# Reading the interface between a minibinder and a bacterial nucleotidyltransferase family protein

The target, a bacterial nucleotidyltransferase family protein: MQLRALYPDFREFLRLLNENGAEYLLIGGYAVGYYGYVRATADMDVWVSTSAENAERVRQALAQFGFAADASQIRFEPGDIYRLGVPPYRLEIVTEIDGVEFAECYARRVMVEVDGLAIPVIDLLSLRKNKLASGRPKDLADLAALPEPDDS

The starting design, an 85-residue minibinder: RYLVSLEAELLERVSEHHRRFRVRLRDSEGEVHEVEANVLVGPGGRLSDEMAERLAREAVERYADRIFNGPAGRRIRRIYVLAFL

In silico complex, binder last:
């Protein structure tokens, strides 16, 4: 299993998250592509912890990425949406996803290395729970493309 | 529920690179929803009030369904558009 190549701007943002010690998980279509077979996508989804310490670390990464003058104005609260870039390239930062809790998923994170960058990816079981709870047709299609968990 | 109308009001020119809007959305059942939209541009970018409003409206329209019909117990209250050109 391999992560797809990252657009340079998205790779740089993830590098800055790592350098600042921010806690995050790669989710959505890129995570589905890691475990299953998915065609290339321009979108990337990143789930971040909303603790005060982590919010500050994400703000520092955004400041270094190019938003230095205004990063302090960015809140990371439940129900907030953050969208980087312009079409067709889009990175969405989310603070909540359906069916799972950040701390538990982060503890189970799968570390993947691509181009010298260590990226935390949501684990397969948590990803499957998320897709089932979201329940939209595209989420259920993603779920069907994922490997089955251990049949224990 | 679907979007019937959308009005954006500039609340603040936070800086040369940041505008904050109140955006009110009317849904198909006549309810009015309100979100805060923040438009930020990266270094070297120029942000006019008009461009910021256009970006805020586009983003809020794109998320209208999640604003009206978001997952149980959760509603979008704040959107940040971080444009890096």
């Amino acid at each position: 299993m391999q992560l797809r190549a990252l657009y340079p701007d998205f790779r740089e943002f993830l590098r800055l998250l790592n350098e600042n010690g921010a806690e995050y998980l790669l989710i959505g279509g890129y995570a589905v592509g890691y475990y299953g077979y998915v065609r290339a996508t321009a979108d990337m989804d990143v789930w971040v912890s909303t603790s005060a310490e982590n919010a500050e670390r994400v703000r520092q990464a955004l400041a270094q990425f190019g938003f230095a003058a205004d990063a302090s104005q960015i809140r990371f609260e439940p129900g907030d949406i953050y969208r980087l870039g312009v079409p067709p390239y889009r990175l969405e930062i989310v603070t909540e996803i359906d069916g799972v809790e950040f701390a538990e998923c982060y503890a189970r994170r799968v570390m993947v290395e691509v181009d010298g960058l260590a990226i935390p990816v949501i684990d397969l079981l948590s990803l499957r729970k998320n897709k089932l709870a979201s329940g939209r047709p595209k989420d259920l299609a993603d779920l069907a493309a994922l490997p089955e968990p251990d049949d224990s | 529920r679907y979007l019937v109308s959308l009005e954006a009001e500039l609340l603040e020119r936070v800086s040369e690179h940041h505008r904050r809007f109140r955006v009110r959305l009317r849904d198909s059942e006549g309810e009015v929803h309100e979100v805060e939209a923040n438009v930020l541009v990266g270094p070297g970018g120029r942000l006019s009030d008009e461009m910021a409003e256009r970006l805020a409206r586009e983003a809020v329209e794109r998320y209208a369904d999640r604003i009206f019909n978001g997952p149980a117990g959760r509603r979008i209250r704040r959107i940040y558009v971080l444009a890096f050109l």

The site centres on a target strand, Asp80 to Leu84, which pairs with the binder's fourth strand through backbone hydrogen bonds. To one side, the target offers hydrophobic Leu62, Phe67 and Ile74 and a loop running through Gly66 to Asp70. To the other, it presents charged residues, including Asp43, Arg83, Arg90, Glu92, Glu96 and Arg136.

Every structure and every effect on binding here is computed rather than measured. Each design changes the binder and is compared with the reference, the best design so far; only changes from an improved design are carried forward.

## Design 1

Should valine 14 to glutamate, histidine 18 to lysine and glycine 42 to tryptophan together be considered a gain-of-binding variant?

Prediction: No, it loses binding.

In a binder loop, Trp42 rests against target Gly66 and Phe67, which glycine only grazes. However, binder position 14 gives up target Gln73, and Lys18 hydrogen bonds to that glutamine in place of histidine's contact with target Asp70. Binder Leu40 also loses target Phe67 and Ile74, so the bulky indole may disturb neighbouring packing.

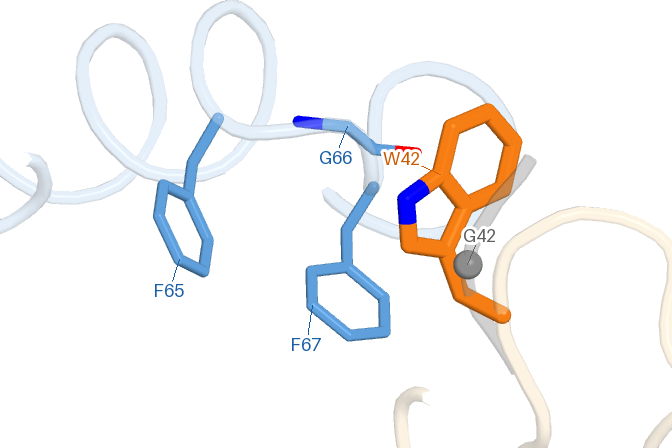
Glycine 42 to tryptophan, with the old residue in gray, the new side chain in orange and target Phe65, Gly66 and Phe67 in blue. Throughout, dashed lines are the polar contacts of just the one model drawn; the description keeps to bonds found in a majority of the models.

## Design 2

Is the combination of isoleucine 76 to tryptophan, tyrosine 80 to arginine and alanine 83 to valine affinity-enhancing, affinity-reducing or affinity-neutral?

Prediction: Strongly affinity-reducing.

In the reference, binder Ile76 touches target Ile81, while binder Tyr80, on the pairing strand, lies against target Ile74 and Tyr82. The variant cannot be placed reliably on the target, so its contacts are unknown. Putting a charge where an aromatic ring covers hydrophobic surface is one plausible cause.

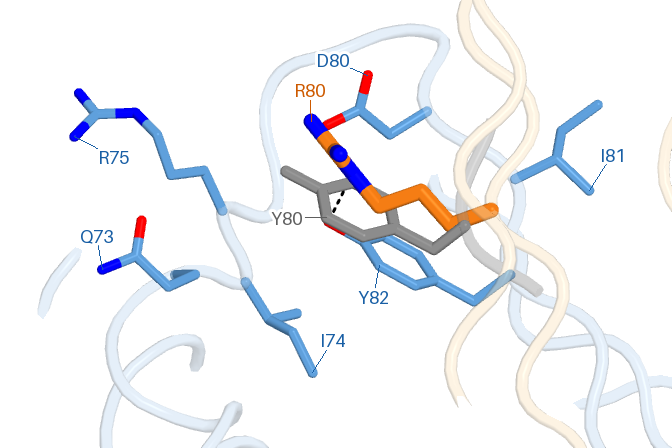
Tyrosine 80 to arginine, with target Ile74, Arg75, Ile81 and Tyr82.

## Design 3

Suppose we change valine 14 to alanine, glycine 42 to alanine and arginine 62 to tyrosine: what happens to binding?

Prediction: Binding increases, and this design becomes the reference.

On the binder's first helix, Arg62 sits near the like charges of target Arg83 and Arg90. Tyrosine removes that charge, leans on target Arg90 and hydrogen bonds to target Asp43. This seems the likeliest benefit, although it is not isolated: binder Ala14 loses target Gln73, and Ala42 adds little contact.

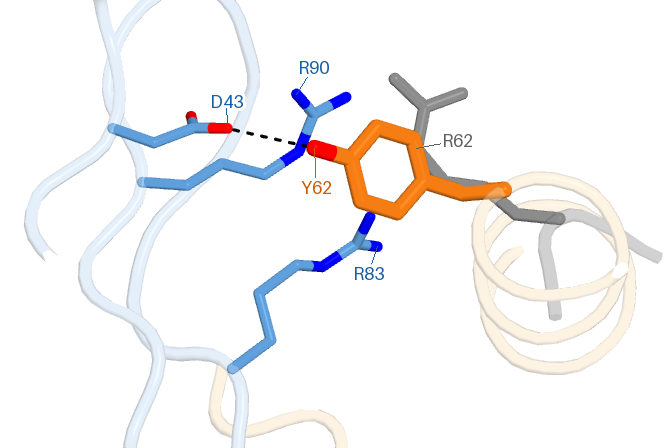
Arginine 62 to tyrosine, with target Asp43, Arg83 and Arg90.

## Design 4

What happens to binding in the variant combining arginine 66 to histidine, proline 71 to alanine and arginine 77 to lysine?

Prediction: It likely goes down.

Binder His66 hydrogen bonds to target Arg136 but forfeits arginine's salt bridge with target Glu92. In the binder's second helix, Ala71 keeps little of proline's contact with target Asp98. Binder Lys77 preserves the backbone bond to target Gly79, which makes the other changes the likelier causes.

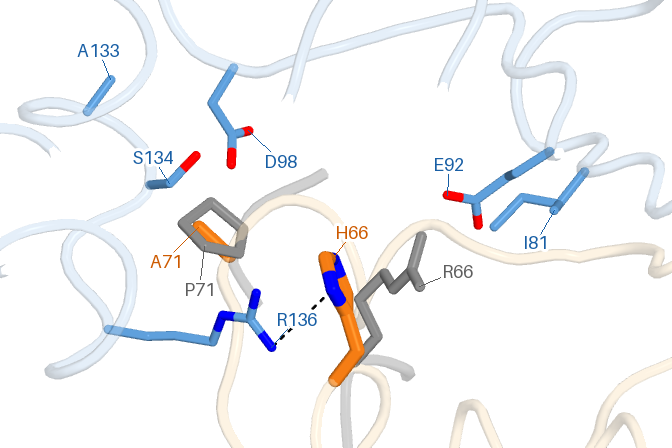
Arginine 66 to histidine and proline 71 to alanine, with target Glu92, Asp98 and Arg136.

## Design 5

Does alanine 42 to asparagine with valine 81 to tryptophan count as a gain-of-binding variant?

Prediction: No, it loses binding.

Binder Asn42, like alanine, only skims target Gly66 and Phe67. On the pairing strand, Trp81 presses against target Arg83, which valine scarcely reaches, while binder Tyr62 loses its packing with target Arg90. The large ring may crowd this arginine pair.

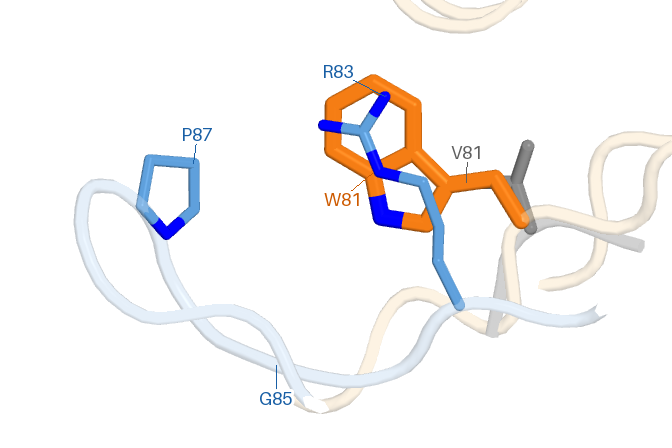
Valine 81 to tryptophan, with target Arg83, Gly85 and Pro87.

## Design 6

Taken together, do glutamate 36 to lysine, aspartate 65 to asparagine and arginine 78 to methionine enhance affinity, reduce it or leave it alone?

Prediction: About affinity-neutral, so the reference stands.

Binder position 36 has no lasting target contact either way. Asn65 gives up a salt bridge to target Arg136, and Met78 gives up those to target Glu77 and Asp80 while keeping the backbone bond to target Ile81. These bridges may contribute little, as is common when water competes for the charges.

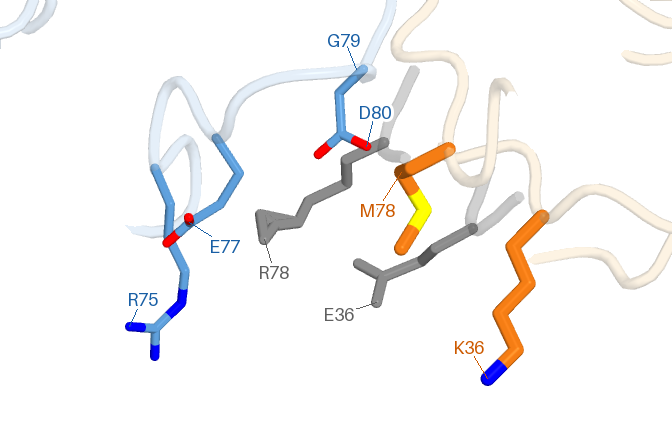
Arginine 78 to methionine and glutamate 36 to lysine, with target Arg75, Glu77 and Asp80.

## Design 7

If we change glutamate 58 to leucine and arginine 75 to glutamate, what happens to binding?

Prediction: Binding decreases.

Both binder helices lose salt bridges: position 58 with target Arg83 and Arg90, and position 75 with target Glu96. Leucine cannot pair with a charge, and the new glutamate may be unwelcome near an acidic target loop. This design alone cannot separate the two effects.

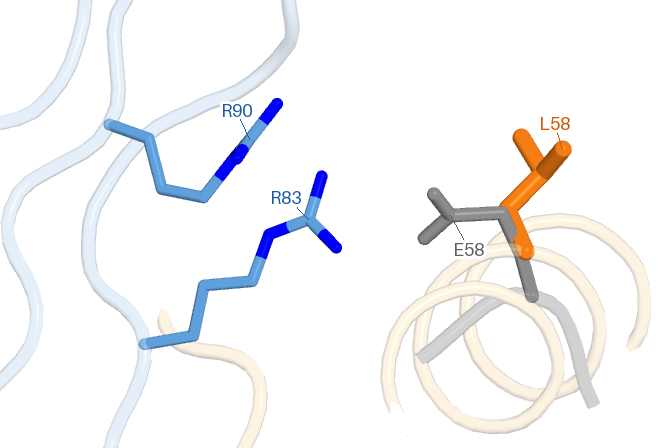
Glutamate 58 to leucine, with target Arg83 and Arg90.

## Design 8

What happens to binding in the leucine 82 to isoleucine variant?

Prediction: It likely goes down.

From the pairing strand, binder Leu82 reaches target Leu62, Phe67 and Leu84. Isoleucine keeps the backbone bonds but misses target Leu62, and further along the strand binder Ile79 loses target Ile81. The two side chains are the same size, so shape probably matters: isoleucine branches nearer the backbone and seems to fill this hydrophobic patch less well.

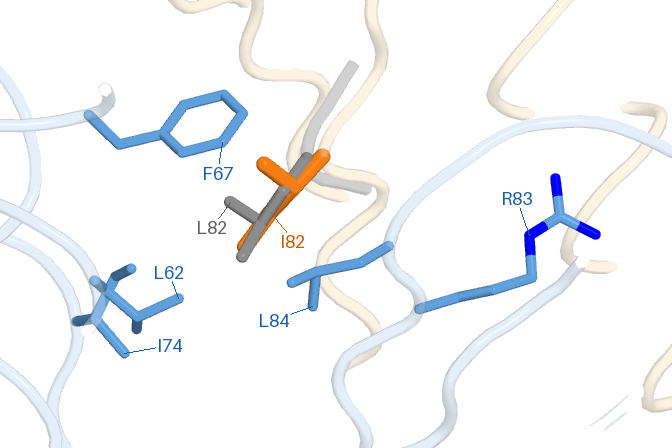
Leucine 82 to isoleucine, with target Leu62, Phe67 and Leu84.

## Design 9

Should we expect a gain of binding from leucine 55 to tyrosine, tyrosine 62 to tryptophan and arginine 66 to isoleucine?

Prediction: No, the variant loses binding.

All three lie on the binder's first helix, where position 55 remains marginal to the interface. Trp62 trades tyrosine's contacts with target Asp43 and Arg90 for a hydrogen bond to target Glu92. Ile66 touches target Arg136 but cannot form the Glu92 salt bridge, a loss shared with design 4 that may contribute to both results.

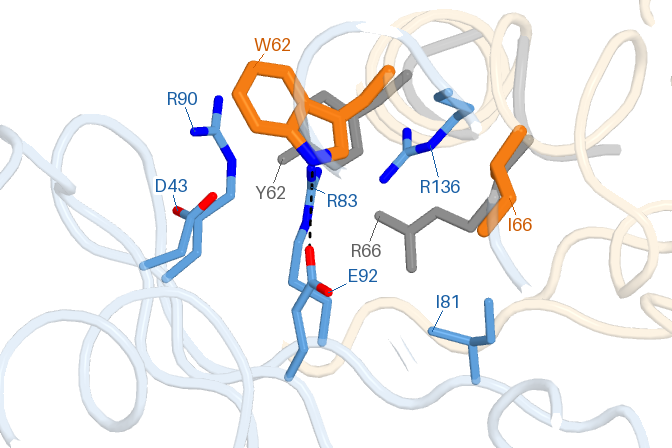
Tyrosine 62 to tryptophan and arginine 66 to isoleucine, with target Asp43, Arg90, Glu92 and Arg136.

## Design 10

Say we change proline 43 to glutamate and tyrosine 62 to arginine: how does binding respond?

Prediction: Binding roughly stays put, and neither change is kept.

Where proline hardly meets the target loop, binder Glu43 hydrogen bonds to the backbone of target Gly66 and Ala69 and touches Ala68. Meanwhile, binder Arg62 loses the bond to target Asp43 and returns a positive charge beside target Arg83 and Arg90. A gain and a loss may be cancelling.

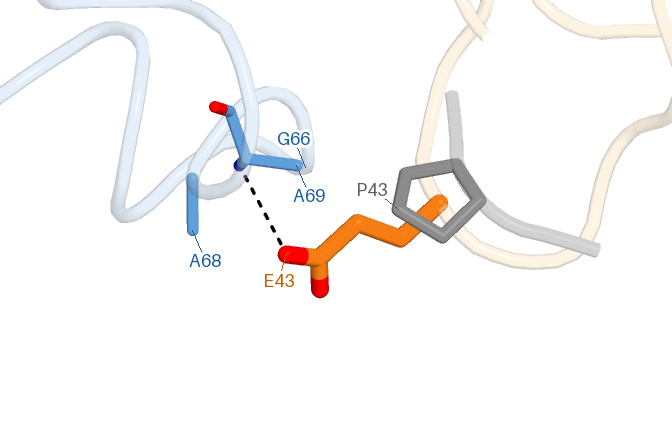
Proline 43 to glutamate, with target Gly66, Ala68 and Ala69.

## Design 11

What happens to binding with alanine 42 to proline, tyrosine 63 to methionine and phenylalanine 68 to leucine?

Prediction: It likely goes down.

Binder Pro42 fits more closely against target Gly66 and Phe67, while Met63 keeps target Ile81 but lacks tyrosine's hydrogen bond to target Glu92. Binder Pro71 and Ala72 lose their hold on target Ile97 and Asp98. Binder Phe68 has no stable target contact, so any effect of replacing it is probably indirect, perhaps through helix packing.

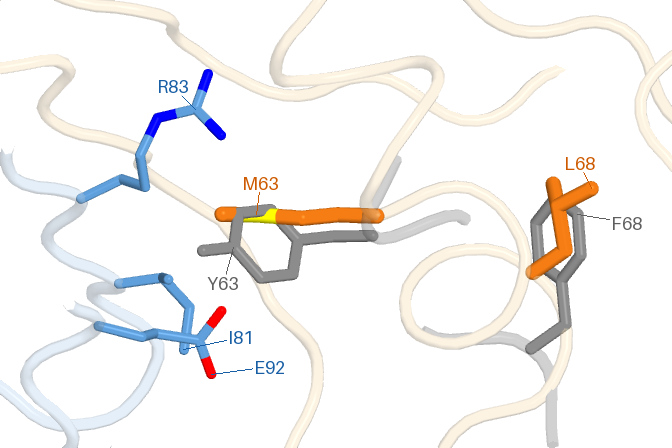
Tyrosine 63 to methionine and phenylalanine 68 to leucine, with target Ile81, Arg83 and Glu92.

## Design 12

Is alanine 59 to methionine a gain-of-binding change?

Prediction: No, it loses a great deal of binding.

On the binder's first helix, Ala59 just brushes target Arg83. Methionine packs against that arginine, but binder Glu58 loses its salt bridges to target Arg83 and Arg90, and binder Tyr62 its bond to target Asp43. There seems to be too little room for a long side chain, which may unseat the helix.

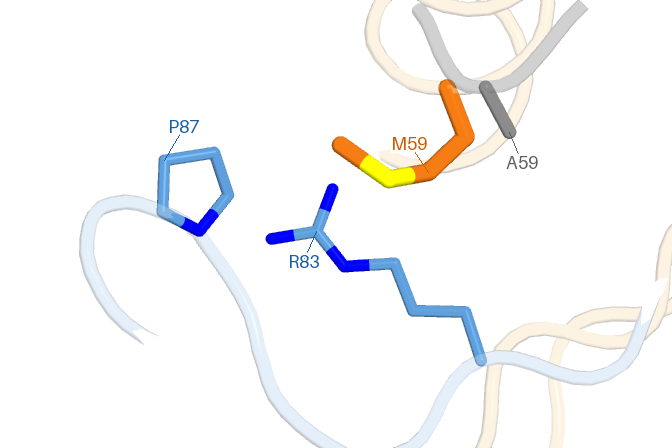
Alanine 59 to methionine, with target Arg83 and Pro87.

## Design 13

How would you categorise glutamate 58 to arginine: affinity-enhancing, affinity-reducing or affinity-neutral?

Prediction: About affinity-neutral, so glutamate stays.

Reversing this charge removes the salt bridges to target Arg83 and Arg90, and binder Arg74 gains one with target Asp98. The contacts do not fully explain such tolerance. It does suggest that losing the Glu58 bridges is not enough to account for designs 7 and 12.

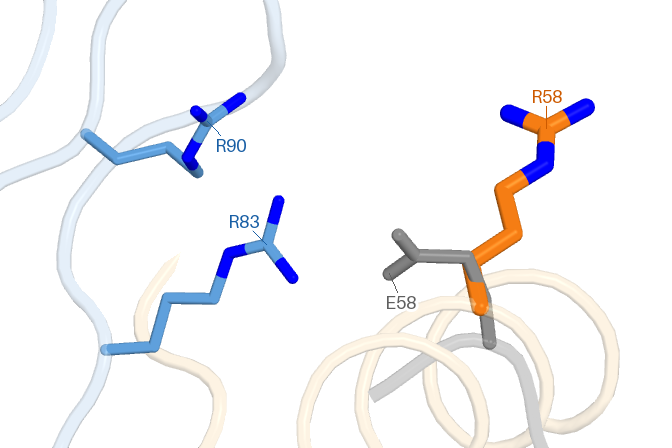
Glutamate 58 to arginine, with target Arg83 and Arg90.

## Design 14

Suppose we change leucine 40 to histidine, arginine 78 to serine and isoleucine 79 to tyrosine: what happens to binding?

Prediction: Binding decreases sharply.

On the binder's third strand, His40 hydrogen bonds to target Asp70 but leaves target Ile74, as does binder Tyr80. Ser78 loses the salt bridges to target Glu77 and Asp80, while Tyr79 still touches target Ile81. Since design 6 tolerates losing those bridges, disturbed hydrophobic packing is the more plausible explanation.

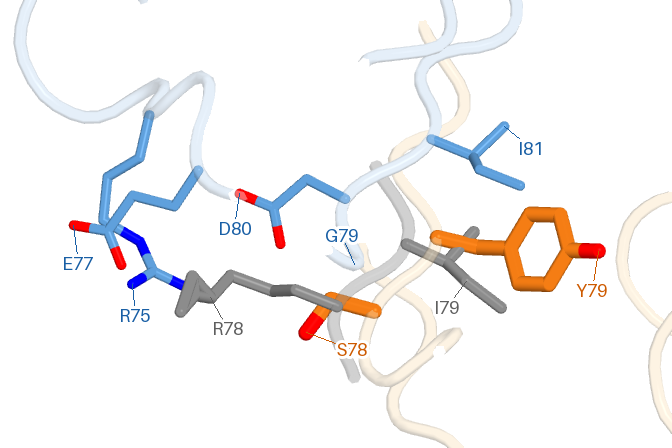
Arginine 78 to serine and isoleucine 79 to tyrosine, with target Glu77, Asp80 and Ile81.

## Design 15

What happens to binding in the variant with serine 15 to tyrosine, arginine 66 to asparagine and leucine 82 to isoleucine?

Prediction: It likely goes down a long way.

Each change removes a contact: Tyr15 the hydrogen bond to target Asp70, Asn66 the salt bridge to target Glu92, and Ile82 the packing against target Leu62. The fall is larger than for Ile82 alone, suggesting that one or both of its companions add to the cost.

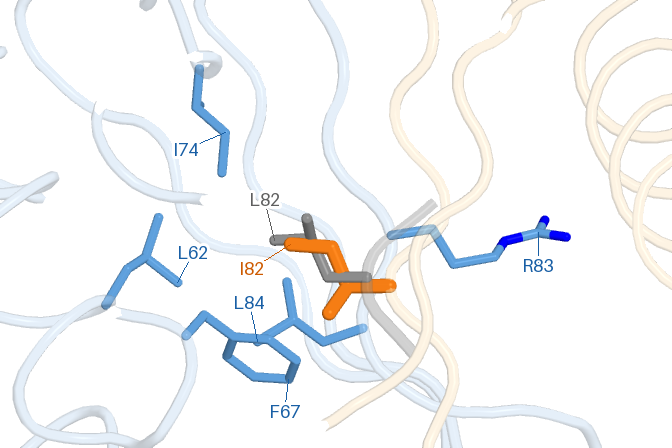
Leucine 82 to isoleucine, with target Leu62, Phe67, Ile74 and Leu84.

## Design 16

Should glycine 70 to threonine be considered a gain-of-binding variant?

Prediction: Yes, it gains binding and becomes the reference.

In the loop between the binder's helices, glycine makes no lasting target contact. Threonine reaches target Ser134 and Arg136, and binder Asn69 also settles against that arginine. This small polar side chain appears to extend the interface enough to outweigh lost packing on target Ile74.

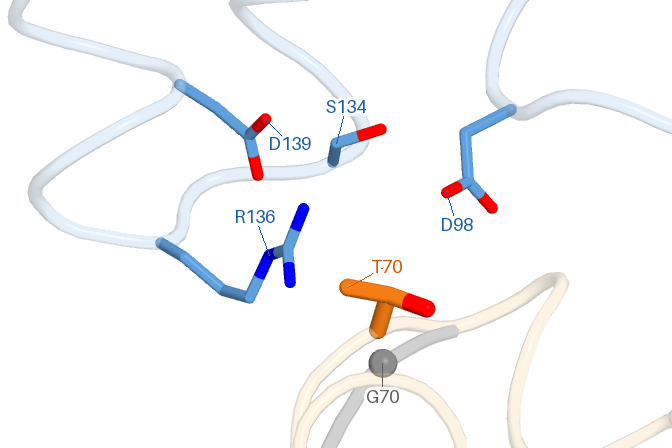
Glycine 70 to threonine, with target Asp98, Ser134, Arg136 and Asp139.

## Design 17

Are glutamate 61 to arginine, tyrosine 62 to aspartate and threonine 70 to glycine jointly affinity-enhancing, affinity-reducing or affinity-neutral?

Prediction: About affinity-neutral, leaving the reference unchanged.

Binder position 61 stays clear of the target. Asp62 replaces tyrosine's contacts with salt bridges to target Arg83 and Arg90, while Gly70 surrenders target Ser134 and Arg136. Because restoring glycine undoes the previous gain, something probably compensates, and the complementary charge of aspartate is a reasonable candidate.

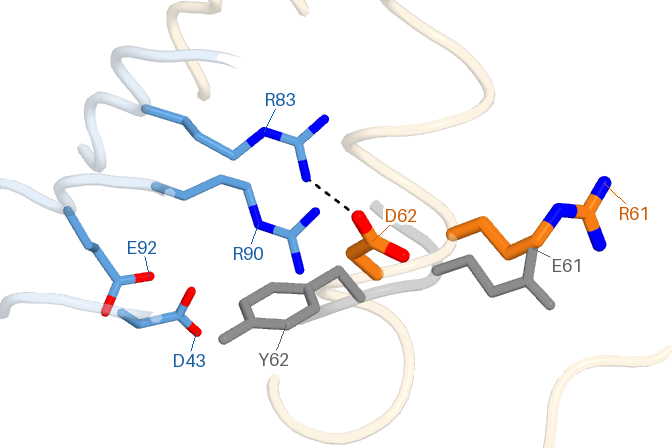
Tyrosine 62 to aspartate and glutamate 61 to arginine, with target Asp43, Arg83 and Arg90.

## Design 18

If we change proline 43 to aspartate and tyrosine 63 to leucine, what happens to binding?

Prediction: Binding increases, and this design becomes the reference.

Proline has no backbone NH to donate and only grazes the target loop. Binder Asp43 makes a backbone bond with target Gly66, nestles against target Phe67 and hydrogen bonds to the backbone of target Ala68 and Ala69. Binder Leu63 keeps target Ile81 but lets go of target Glu92. The loop contacts probably explain the gain, though neither change is tested alone.

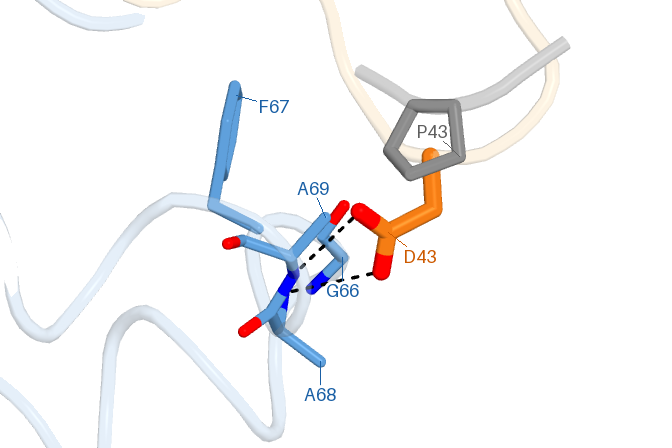
Proline 43 to aspartate, with target Gly66, Phe67, Ala68 and Ala69.

## The best design

Design 18 is the best overall and is predicted to bind far better than the start. It carries valine 14 to alanine, glycine 42 to alanine, proline 43 to aspartate, arginine 62 to tyrosine, tyrosine 63 to leucine and glycine 70 to threonine, and its interface is modelled with confidence.

Its sequence: RYLVSLEAELLERASEHHRRFRVRLRDSEGEVHEVEANVLVADGGRLSDEMAERLAREAVEYLADRIFNTPAGRRIRRIYVLAFL

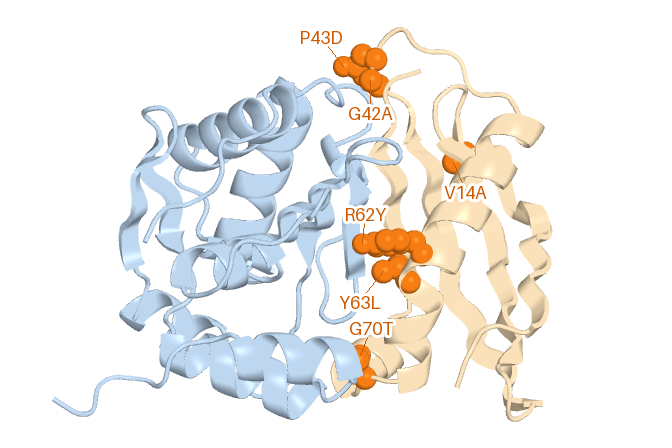
The whole final complex, with the target in pale blue, the binder in pale orange and side chains that differ from the start as orange spheres.

## What does this target want from a binder?

The predictions favor a binder strand paired with the backbone of target Ile81 and Arg83, supported by well-fitted hydrophobic side chains. Binder position 82 prefers leucine to isoleucine against target Leu62, Phe67 and Leu84. Binder Leu40 and Tyr80 cover target Ile74 and look worth keeping, although that evidence comes from combined changes.

Around this core, they favor threonine at binder position 70, against target Ser134 and Arg136, and probably aspartate at 43 to engage the target loop's backbone. On the binder's first helix, they lean toward a small residue at 59, tyrosine or possibly aspartate at 62, a hydrophobic residue such as leucine at 63, and arginine at 66 facing target Glu92.

They argue against a long side chain at binder position 59 and, less directly, against tryptophan at 42 or 81, positive charge at 62 or 80, and negative charge at 75. The salt bridges from binder positions 58, 65 and 78 seem more negotiable than the fit of the residues around them.